How does a small helical protein grip a surface built from loops and strands, where greasy side chains, charges and exposed backbone lie side by side? It has to cover the nonpolar parts while giving buried polar groups something to replace the water they lose. The target here is the peptide methionine sulfoxide reductase MsrB, and the binder is an 83-residue minibinder. Every structure and every effect on binding comes from computation, not from experiment.

Target sequence: MDAGKGEYQIAKSDEEWRRELTPEQYGVLRQAGTEQPWTGELLDESRAGVYACAACGAELFRSGTKFDSGCGWPSFYESVRPEAVELLEDTRLGITRTEVRCANCGSHLGHVFPDGFRTPTGDRYCMNSISLDFQPEDE

Starting binder: GGYLLSLDYIMSQFREQLDIFLKHIKENPDAYENDFIYTLFNFHHYYVIKAIRNGIPEYKLYKLERIAEKYERLFREVFDAKR

Modelled complex:
Amino acid sequence: MDAGKGEYQIAKSDEEWRRELTPEQYGVLRQAGTEQPWTGELLDESRAGVYACAACGAELFRSGTKFDSGCGWPSFYESVRPEAVELLEDTRLGITRTEVRCANCGSHLGHVFPDGFRTPTGDRYCMNSISLDFQPEDE
Amino acid sequence: GGYLLSLDYIMSQFREQLDIFLKHIKENPDAYENDFIYTLFNFHHYYVIKAIRNGIPEYKLYKLERIAEKYERLFREVFDAKR
């Protein structure tokens, strides 16, 4: 996985990340893997709250920006603030996509697409559920 | 006004992109199946939205779904053959 901007507020060795994350989390967050469609625990999450980076706890998305895109992964039209995520060109599959990483620790979250039809931003952040930790507002 | 694309043209664009993916899967020994399935599902959505933005009525959108279903089978066959 490319280093992105090269310096993050949370920086840990691969060995430290492996000890703190489950194998499944590590594969997605640190190795840019992808969870299977329709399997993520947060796909159908509809409660009010905040979606944080599962690796470092930085707040990334609010429930109010979550929408059902029908693609098999949680979708959001906006991060909590522009600086919460890092966007990088991704050409690994012979085509160009925009990778989304946590700006605080550099963990892979998913990709963003300019097809957020009838959303305030026109964006669709297609995020791996396992990359996120949901923090309900009223618990 | 503005410029509108036909459904046939949008379908041809979608197939062309999927042929690029298929070629990449066949040529790349490190290809990872979930990455291509993720991309297929997201590009299917992208082209559905493109069709809607070009005035294609909802009842015709199944034609894009049929393309996606065909290529999903092709992608999985290529990955099965790698195992």

Each variant is built on the template, meaning the best design so far, and is compared with it. Mutations are always in the binder.

Does Tyr46Met make the binder stick better to the target?

Result: Yes, predicted binding improves. In helix 2, the tyrosine rests against target Asp115. Methionine keeps that contact, reaches target Phe113 and adds a hydrogen bond from its own backbone to Asp115. A slimmer, flexible side chain may let the helix settle more comfortably. This variant becomes the template.

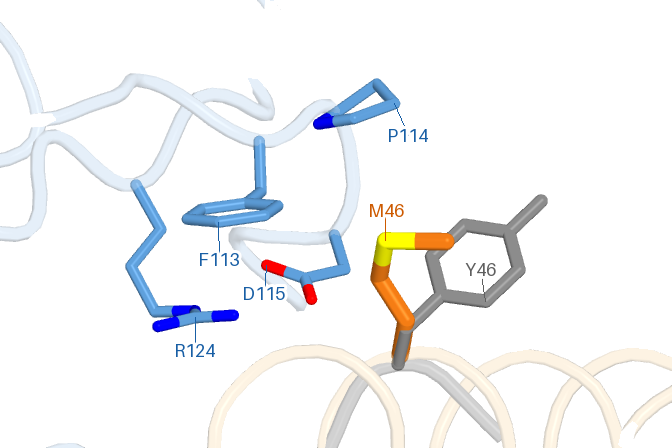
Tyr46Met beside target Phe113 and Asp115, with the old side chain gray, the new one orange and target residues blue. Only one of the repeated predictions is pictured each time, with dashes for its possible hydrogen bonds; the description keeps to bonds found in a majority of the models.

Do His24Leu and His45Lys together compromise recognition of the target?

Result: Yes, predicted recognition suffers badly. His24, in helix 1, touches target Leu93. His45, in helix 2, hydrogen-bonds to the target's Ser69 backbone and lies against its Cys71, Asp115 and Arg124. The variant cannot be placed reliably, and neither mutation can be blamed alone. The template stands.

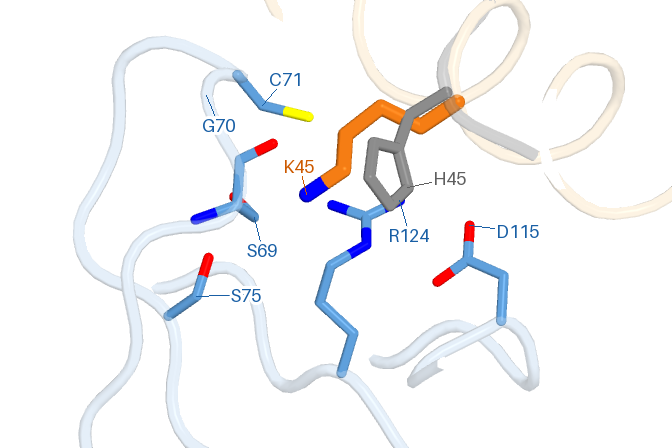
His45Lys, overlaid on the template's pose, near target Ser69, Cys71, Asp115 and Arg124.

Up, down or flat: how does His24Ile alone affect binding?

Result: Down, and steeply, in the prediction. Isoleucine might seem a natural partner for target Leu93, which the histidine touches, but no dependable bound arrangement emerges to explain the loss. His24 stays.

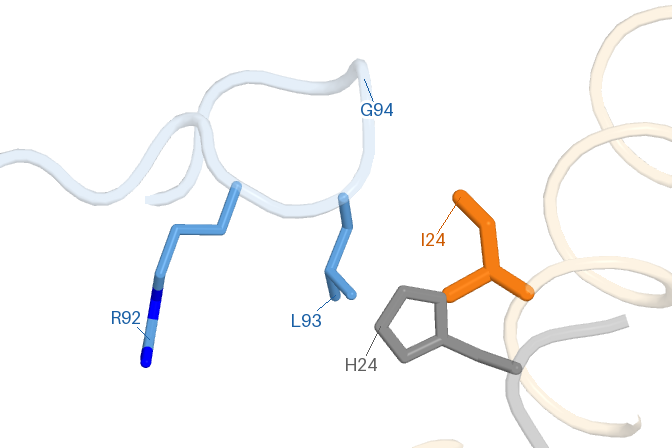
His24Ile beside target Arg92, Leu93 and Gly94.

What is the binding consequence of Phe36Arg?

Result: Greatly reduced binding is predicted. The helix 2 phenylalanine covers target Leu93, whereas arginine finds no lasting partner. The backbone of binder Asn42 also loses its hydrogen bond to target Arg124. A charged group is probably a poor cover for leucine, and Phe36 is kept.

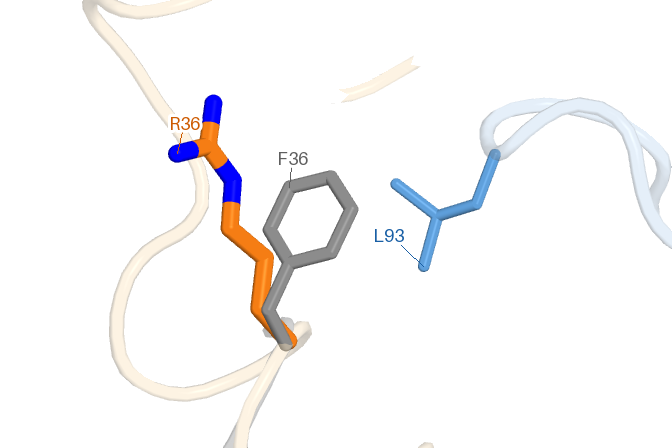
Phe36Arg beside target Leu93.

Claim: the Tyr38Arg variant binds better than the template. Agree or disagree?

Result: Disagree; it is predicted to bind far worse. From helix 2, Tyr38 nestles among target Thr34, Trp73, His111 and Cys126, hydrogen-bonding to the backbone of His111 and Cys126. Arginine still touches Thr34 and Trp73 and bonds to Thr34, but it gives up those backbone bonds and brings positive charge near target Arg97. Both changes plausibly hurt, and the mutation is dropped.

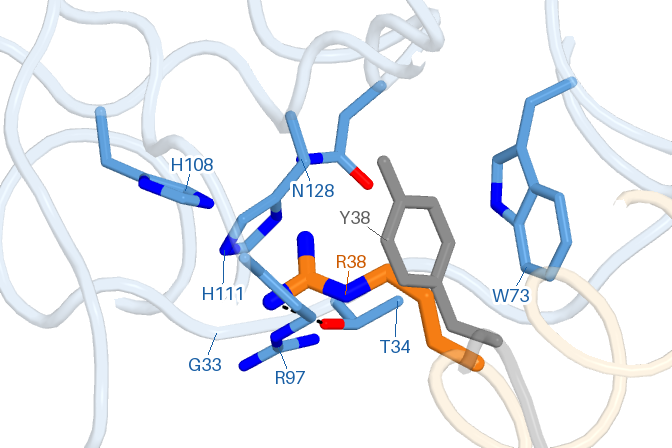
Tyr38Arg among target Thr34, Trp73, Arg97 and His111.

Should we prioritize Ile52Leu with Glu69Lys when choosing binders to make?

Result: No, expected binding falls. Either side chain at position 52, in helix 2, meets target Phe117, and neither at position 69, in helix 3, holds a steady target contact. Binder Phe43 loses touch with target Phe113, but the contacts do not show which mutation is responsible. Neither is kept.

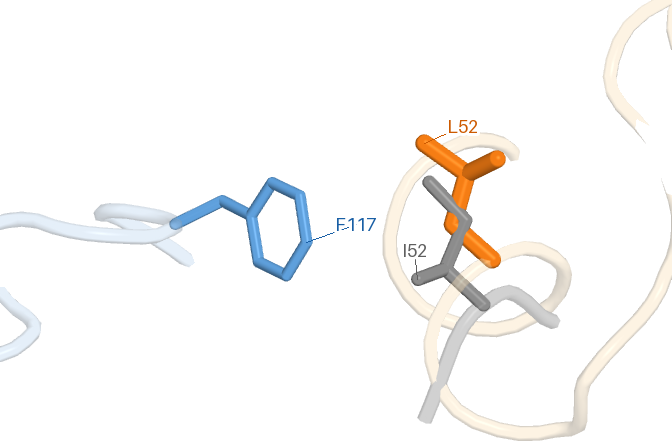
Ile52Leu beside target Phe117.

Would Tyr38Leu give the binder a better grip?

Result: No, modelled binding is much worse, and the variant has no trustworthy placement. Leucine lacks both the reach and the hydroxyl of tyrosine, so it presumably cannot bond to the target backbone at His111 and Cys126. The template is unchanged.

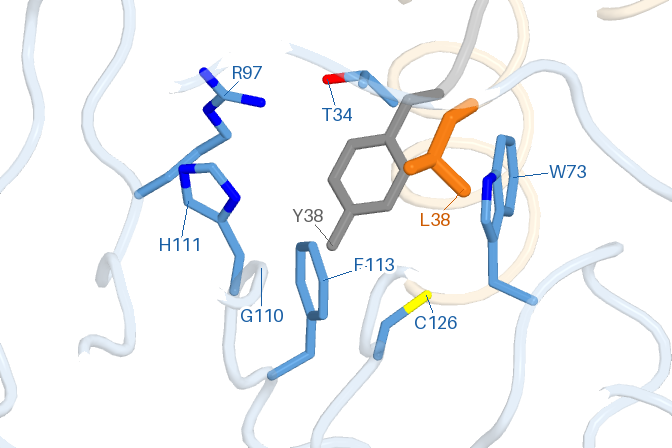
Tyr38Leu, overlaid on the template's pose, among target Thr34, Trp73, His111 and Cys126.

Does Ile37Pro compromise recognition?

Result: Yes, severely, according to the prediction. Ile37 leans on target Pro37, and with the mutation the binder's position becomes uncertain. Proline restricts the backbone and has no amide hydrogen, so it may distort helix 2 right beside binder Tyr38. Isoleucine stays.

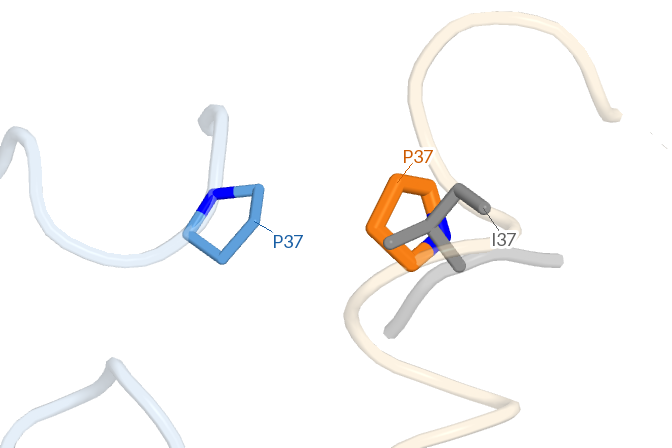
Binder Ile37Pro, overlaid on the template's pose, beside target Pro37.

Up, down or flat: where does Tyr32Asp take binding?

Result: Up, as computed. This loop residue only grazes the target, at Thr34 as tyrosine and at Gly33 and Thr34 as aspartate. Elsewhere, binder Asp35 gains contact with target Leu93 while some other packing is lost, so the contacts offer no clear explanation. Asp32 joins Met46 in the template.

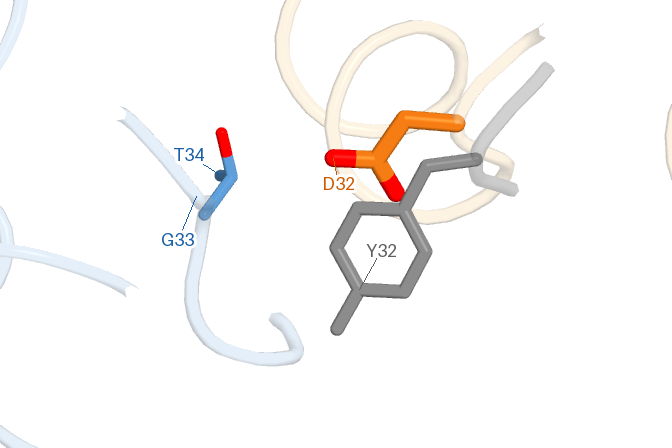
Tyr32Asp near target Gly33 and Thr34.

On this template, what is the binding consequence of His24Ile?

Result: Predicted binding is essentially unaltered. Here His24 touches target Leu93 and hydrogen-bonds to the backbone of target Arg92, while isoleucine merely brushes the target's Leu93 and Gly94. The same mutation was very costly before Tyr32Asp, so a computed effect need not transfer between backgrounds. With nothing gained, His24 remains.

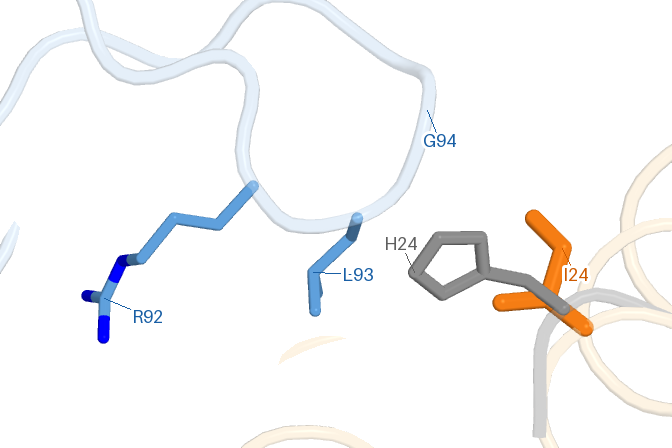
His24Ile next to target Arg92, Leu93 and Gly94.

Claim: Gln17Ile with Phe21Val makes a better binder than the template. Agree or disagree?

Result: Agree, it is predicted to bind better. Both positions lie in helix 1, facing target Ile95. Ile17 makes a real contact where glutamine only skimmed, and Val21 preserves the contact phenylalanine had. Binder Ile20 now meets target Gly94 and Ile95, and binder Asn34 reaches target Glu35, although binder Asp35 leaves target Leu93. Compact, branched hydrophobes may fit this target loop more snugly, but the credit belongs to the pair. Both enter the template.

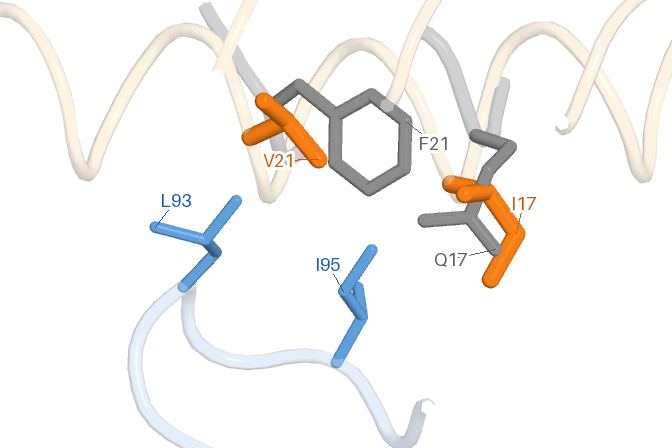
Gln17Ile and Phe21Val beside target Leu93 and Ile95.

Does His24Glu deserve priority for making?

Result: Not particularly; expected binding is about the same. Glutamate keeps the contact with target Leu93 and loses the hydrogen bond to the target's Arg92 backbone, which suggests that this bond adds little here. The template keeps histidine.

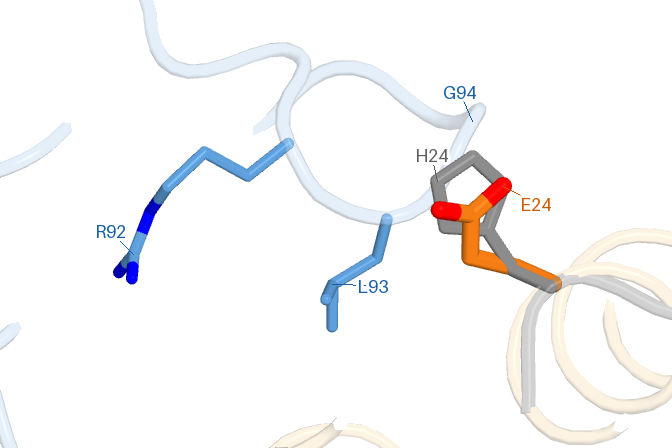
His24Glu beside target Arg92, Leu93 and Gly94.

Do Asn42Trp and Met46Arg together help the binder stick?

Result: No, predicted binding is far worse. In helix 2, Asn42 touches target Phe113 and Cys126 and hydrogen-bonds to target Arg124 through both side chain and backbone. Tryptophan lies against target Ile95 and Phe113 without those bonds. Arg46 hardly reaches target Asp115 and loses the backbone bond that methionine made to it. The lost hydrogen bonds are a likely cause, though the two mutations cannot be separated. Both are discarded.

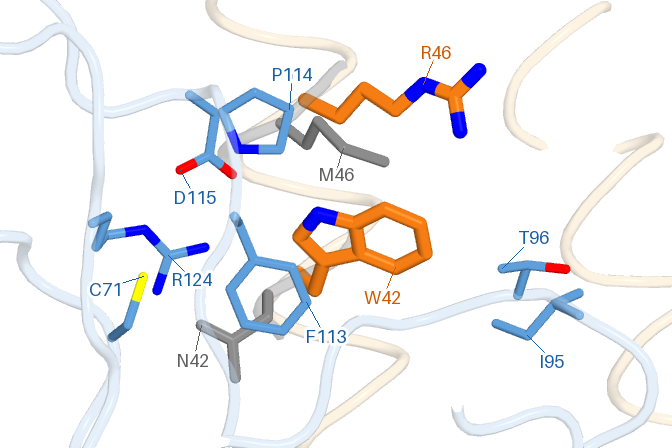
Asn42Trp and Met46Arg among target Ile95, Phe113, Asp115 and Arg124.

Is recognition compromised by Asn34Glu?

Result: Yes, it weakens in the model. Early in helix 2, Asn34 hydrogen-bonds to the target's Thr34 backbone and lies along its Thr34, Glu35 and Gln36. Glutamate loses the bond and the Glu35 contact. The likely reason is that an amide can donate a hydrogen bond and a carboxylate cannot. Asn34 is retained.

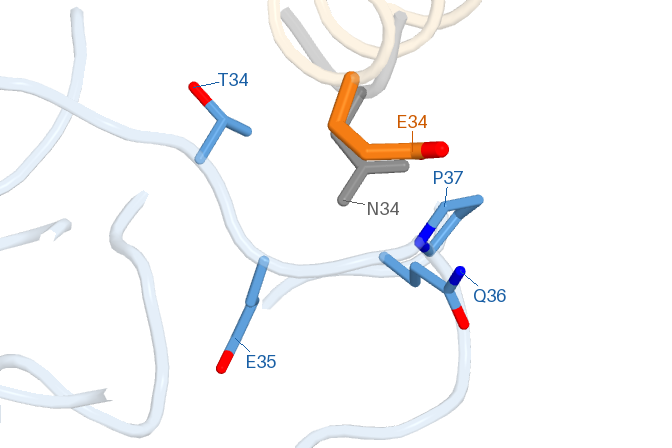
Asn34Glu beside target Thr34, Glu35 and Gln36.

Up, down or flat: what does Phe43Trp do to binding?

Result: Roughly flat, by prediction. From helix 2, either ring contacts target Ile95, Arg97 and Phe113. With tryptophan, binder Ile17 and Ile20 lose contact with Ile95 and binder Asn42 loses its backbone bond to target Arg124, which the larger ring perhaps offsets. Phe43 stays in the template.

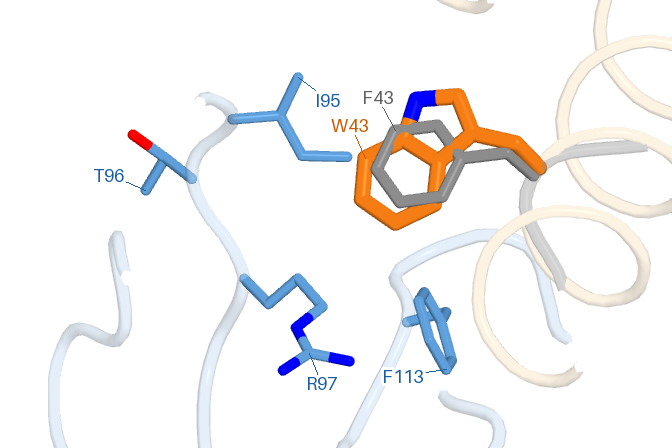
Phe43Trp among target Ile95, Arg97 and Phe113.

How would you sum up the effect of Tyr38Glu?

Result: Computed binding is sharply reduced. Glutamate touches target Thr34 and Trp73, bonds to Thr34 and even forms a salt bridge with target Arg97. Yet the bonds to the target backbone at His111 and Cys126 vanish, and binder His45 loses hydrogen bonds to target Asp115 and Arg124. Since both charges fare badly here, losing tyrosine's fit probably matters more than the sign of the charge. The template holds.

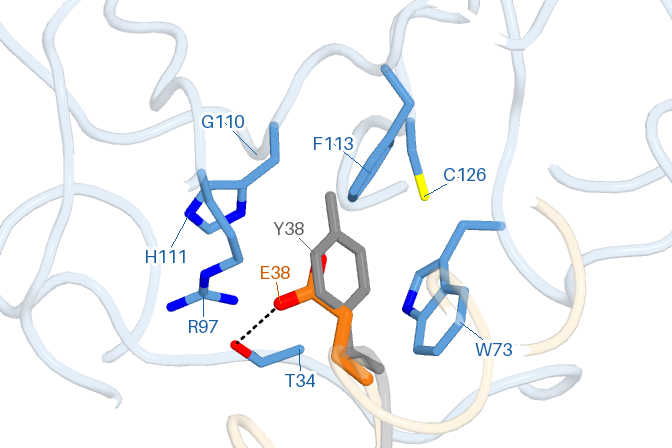
Tyr38Glu among target Thr34, Trp73, Arg97, His111 and Cys126.

Claim: the Tyr38Trp variant outdoes the template. Agree or disagree?

Result: Disagree; it is predicted to bind worse. Tryptophan keeps tyrosine's neighbours, adds target Gly110, Met127 and Asn128, and hydrogen-bonds to target His111. It nevertheless lacks tyrosine's bonds to the target backbone, and binder Asp35 and His45 lose hydrogen bonds too. Aromatic packing may soften the loss relative to the other replacements, but more contact does not appear to make up for well-placed polar bonds. Tyr38 is kept.

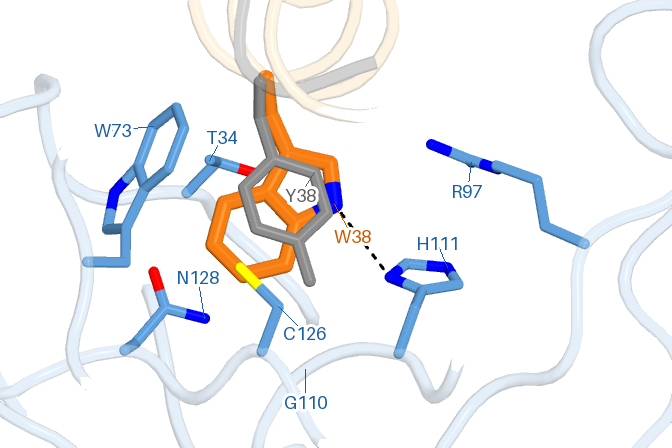
Tyr38Trp among target Trp73, Gly110, His111, Cys126 and Asn128.

The best design overall carries Gln17Ile, Phe21Val, Tyr32Asp and Tyr46Met. It is predicted to bind far better than the start, and its interface is modelled with confidence.

Final binder: GGYLLSLDYIMSQFREILDIVLKHIKENPDADENDFIYTLFNFHHMYVIKAIRNGIPEYKLYKLERIAEKYERLFREVFDAKR

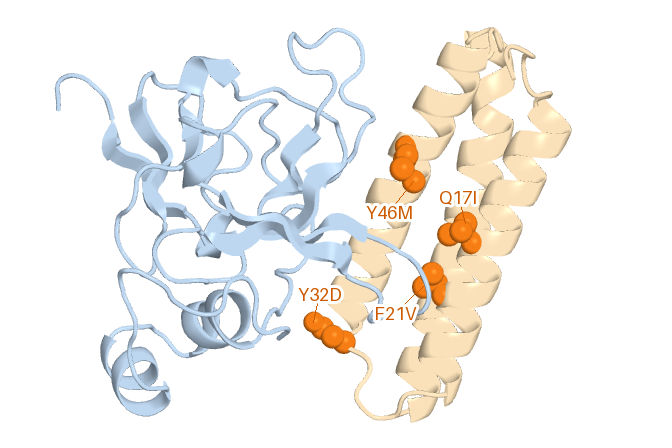
The whole final complex, with the target pale blue, the binder pale orange and the side chains that differ from the start as orange spheres.

What, then, does this target want from a binder? The predictions favor an interface carried by helix 2 and anchored by Tyr38, which combines aromatic packing with hydrogen bonds to the target backbone. Around it they favor Asn34 as a donor to target Thr34, the hydrophobes Phe36 and Ile37 against target Leu93 and Pro37, and methionine over tyrosine at position 46. Binder Asn42 and His45 supply hydrogen bonds around target Arg124 and look worth keeping, although each was changed only as part of a pair.

On helix 1, the predictions favor branched hydrophobes at positions 17 and 21, taken together, facing target Ile95. In the binder's loop they prefer aspartate to tyrosine at 32. Position 43 accepts either phenylalanine or tryptophan, and position 24 tolerates change in the templates that carry Asp32. They argue against replacing Tyr38, putting charge at 34 or 36, placing proline at 37, and trading well-placed hydrogen bonds along helix 2 for sheer bulk at 38, or at 42 and 46 together.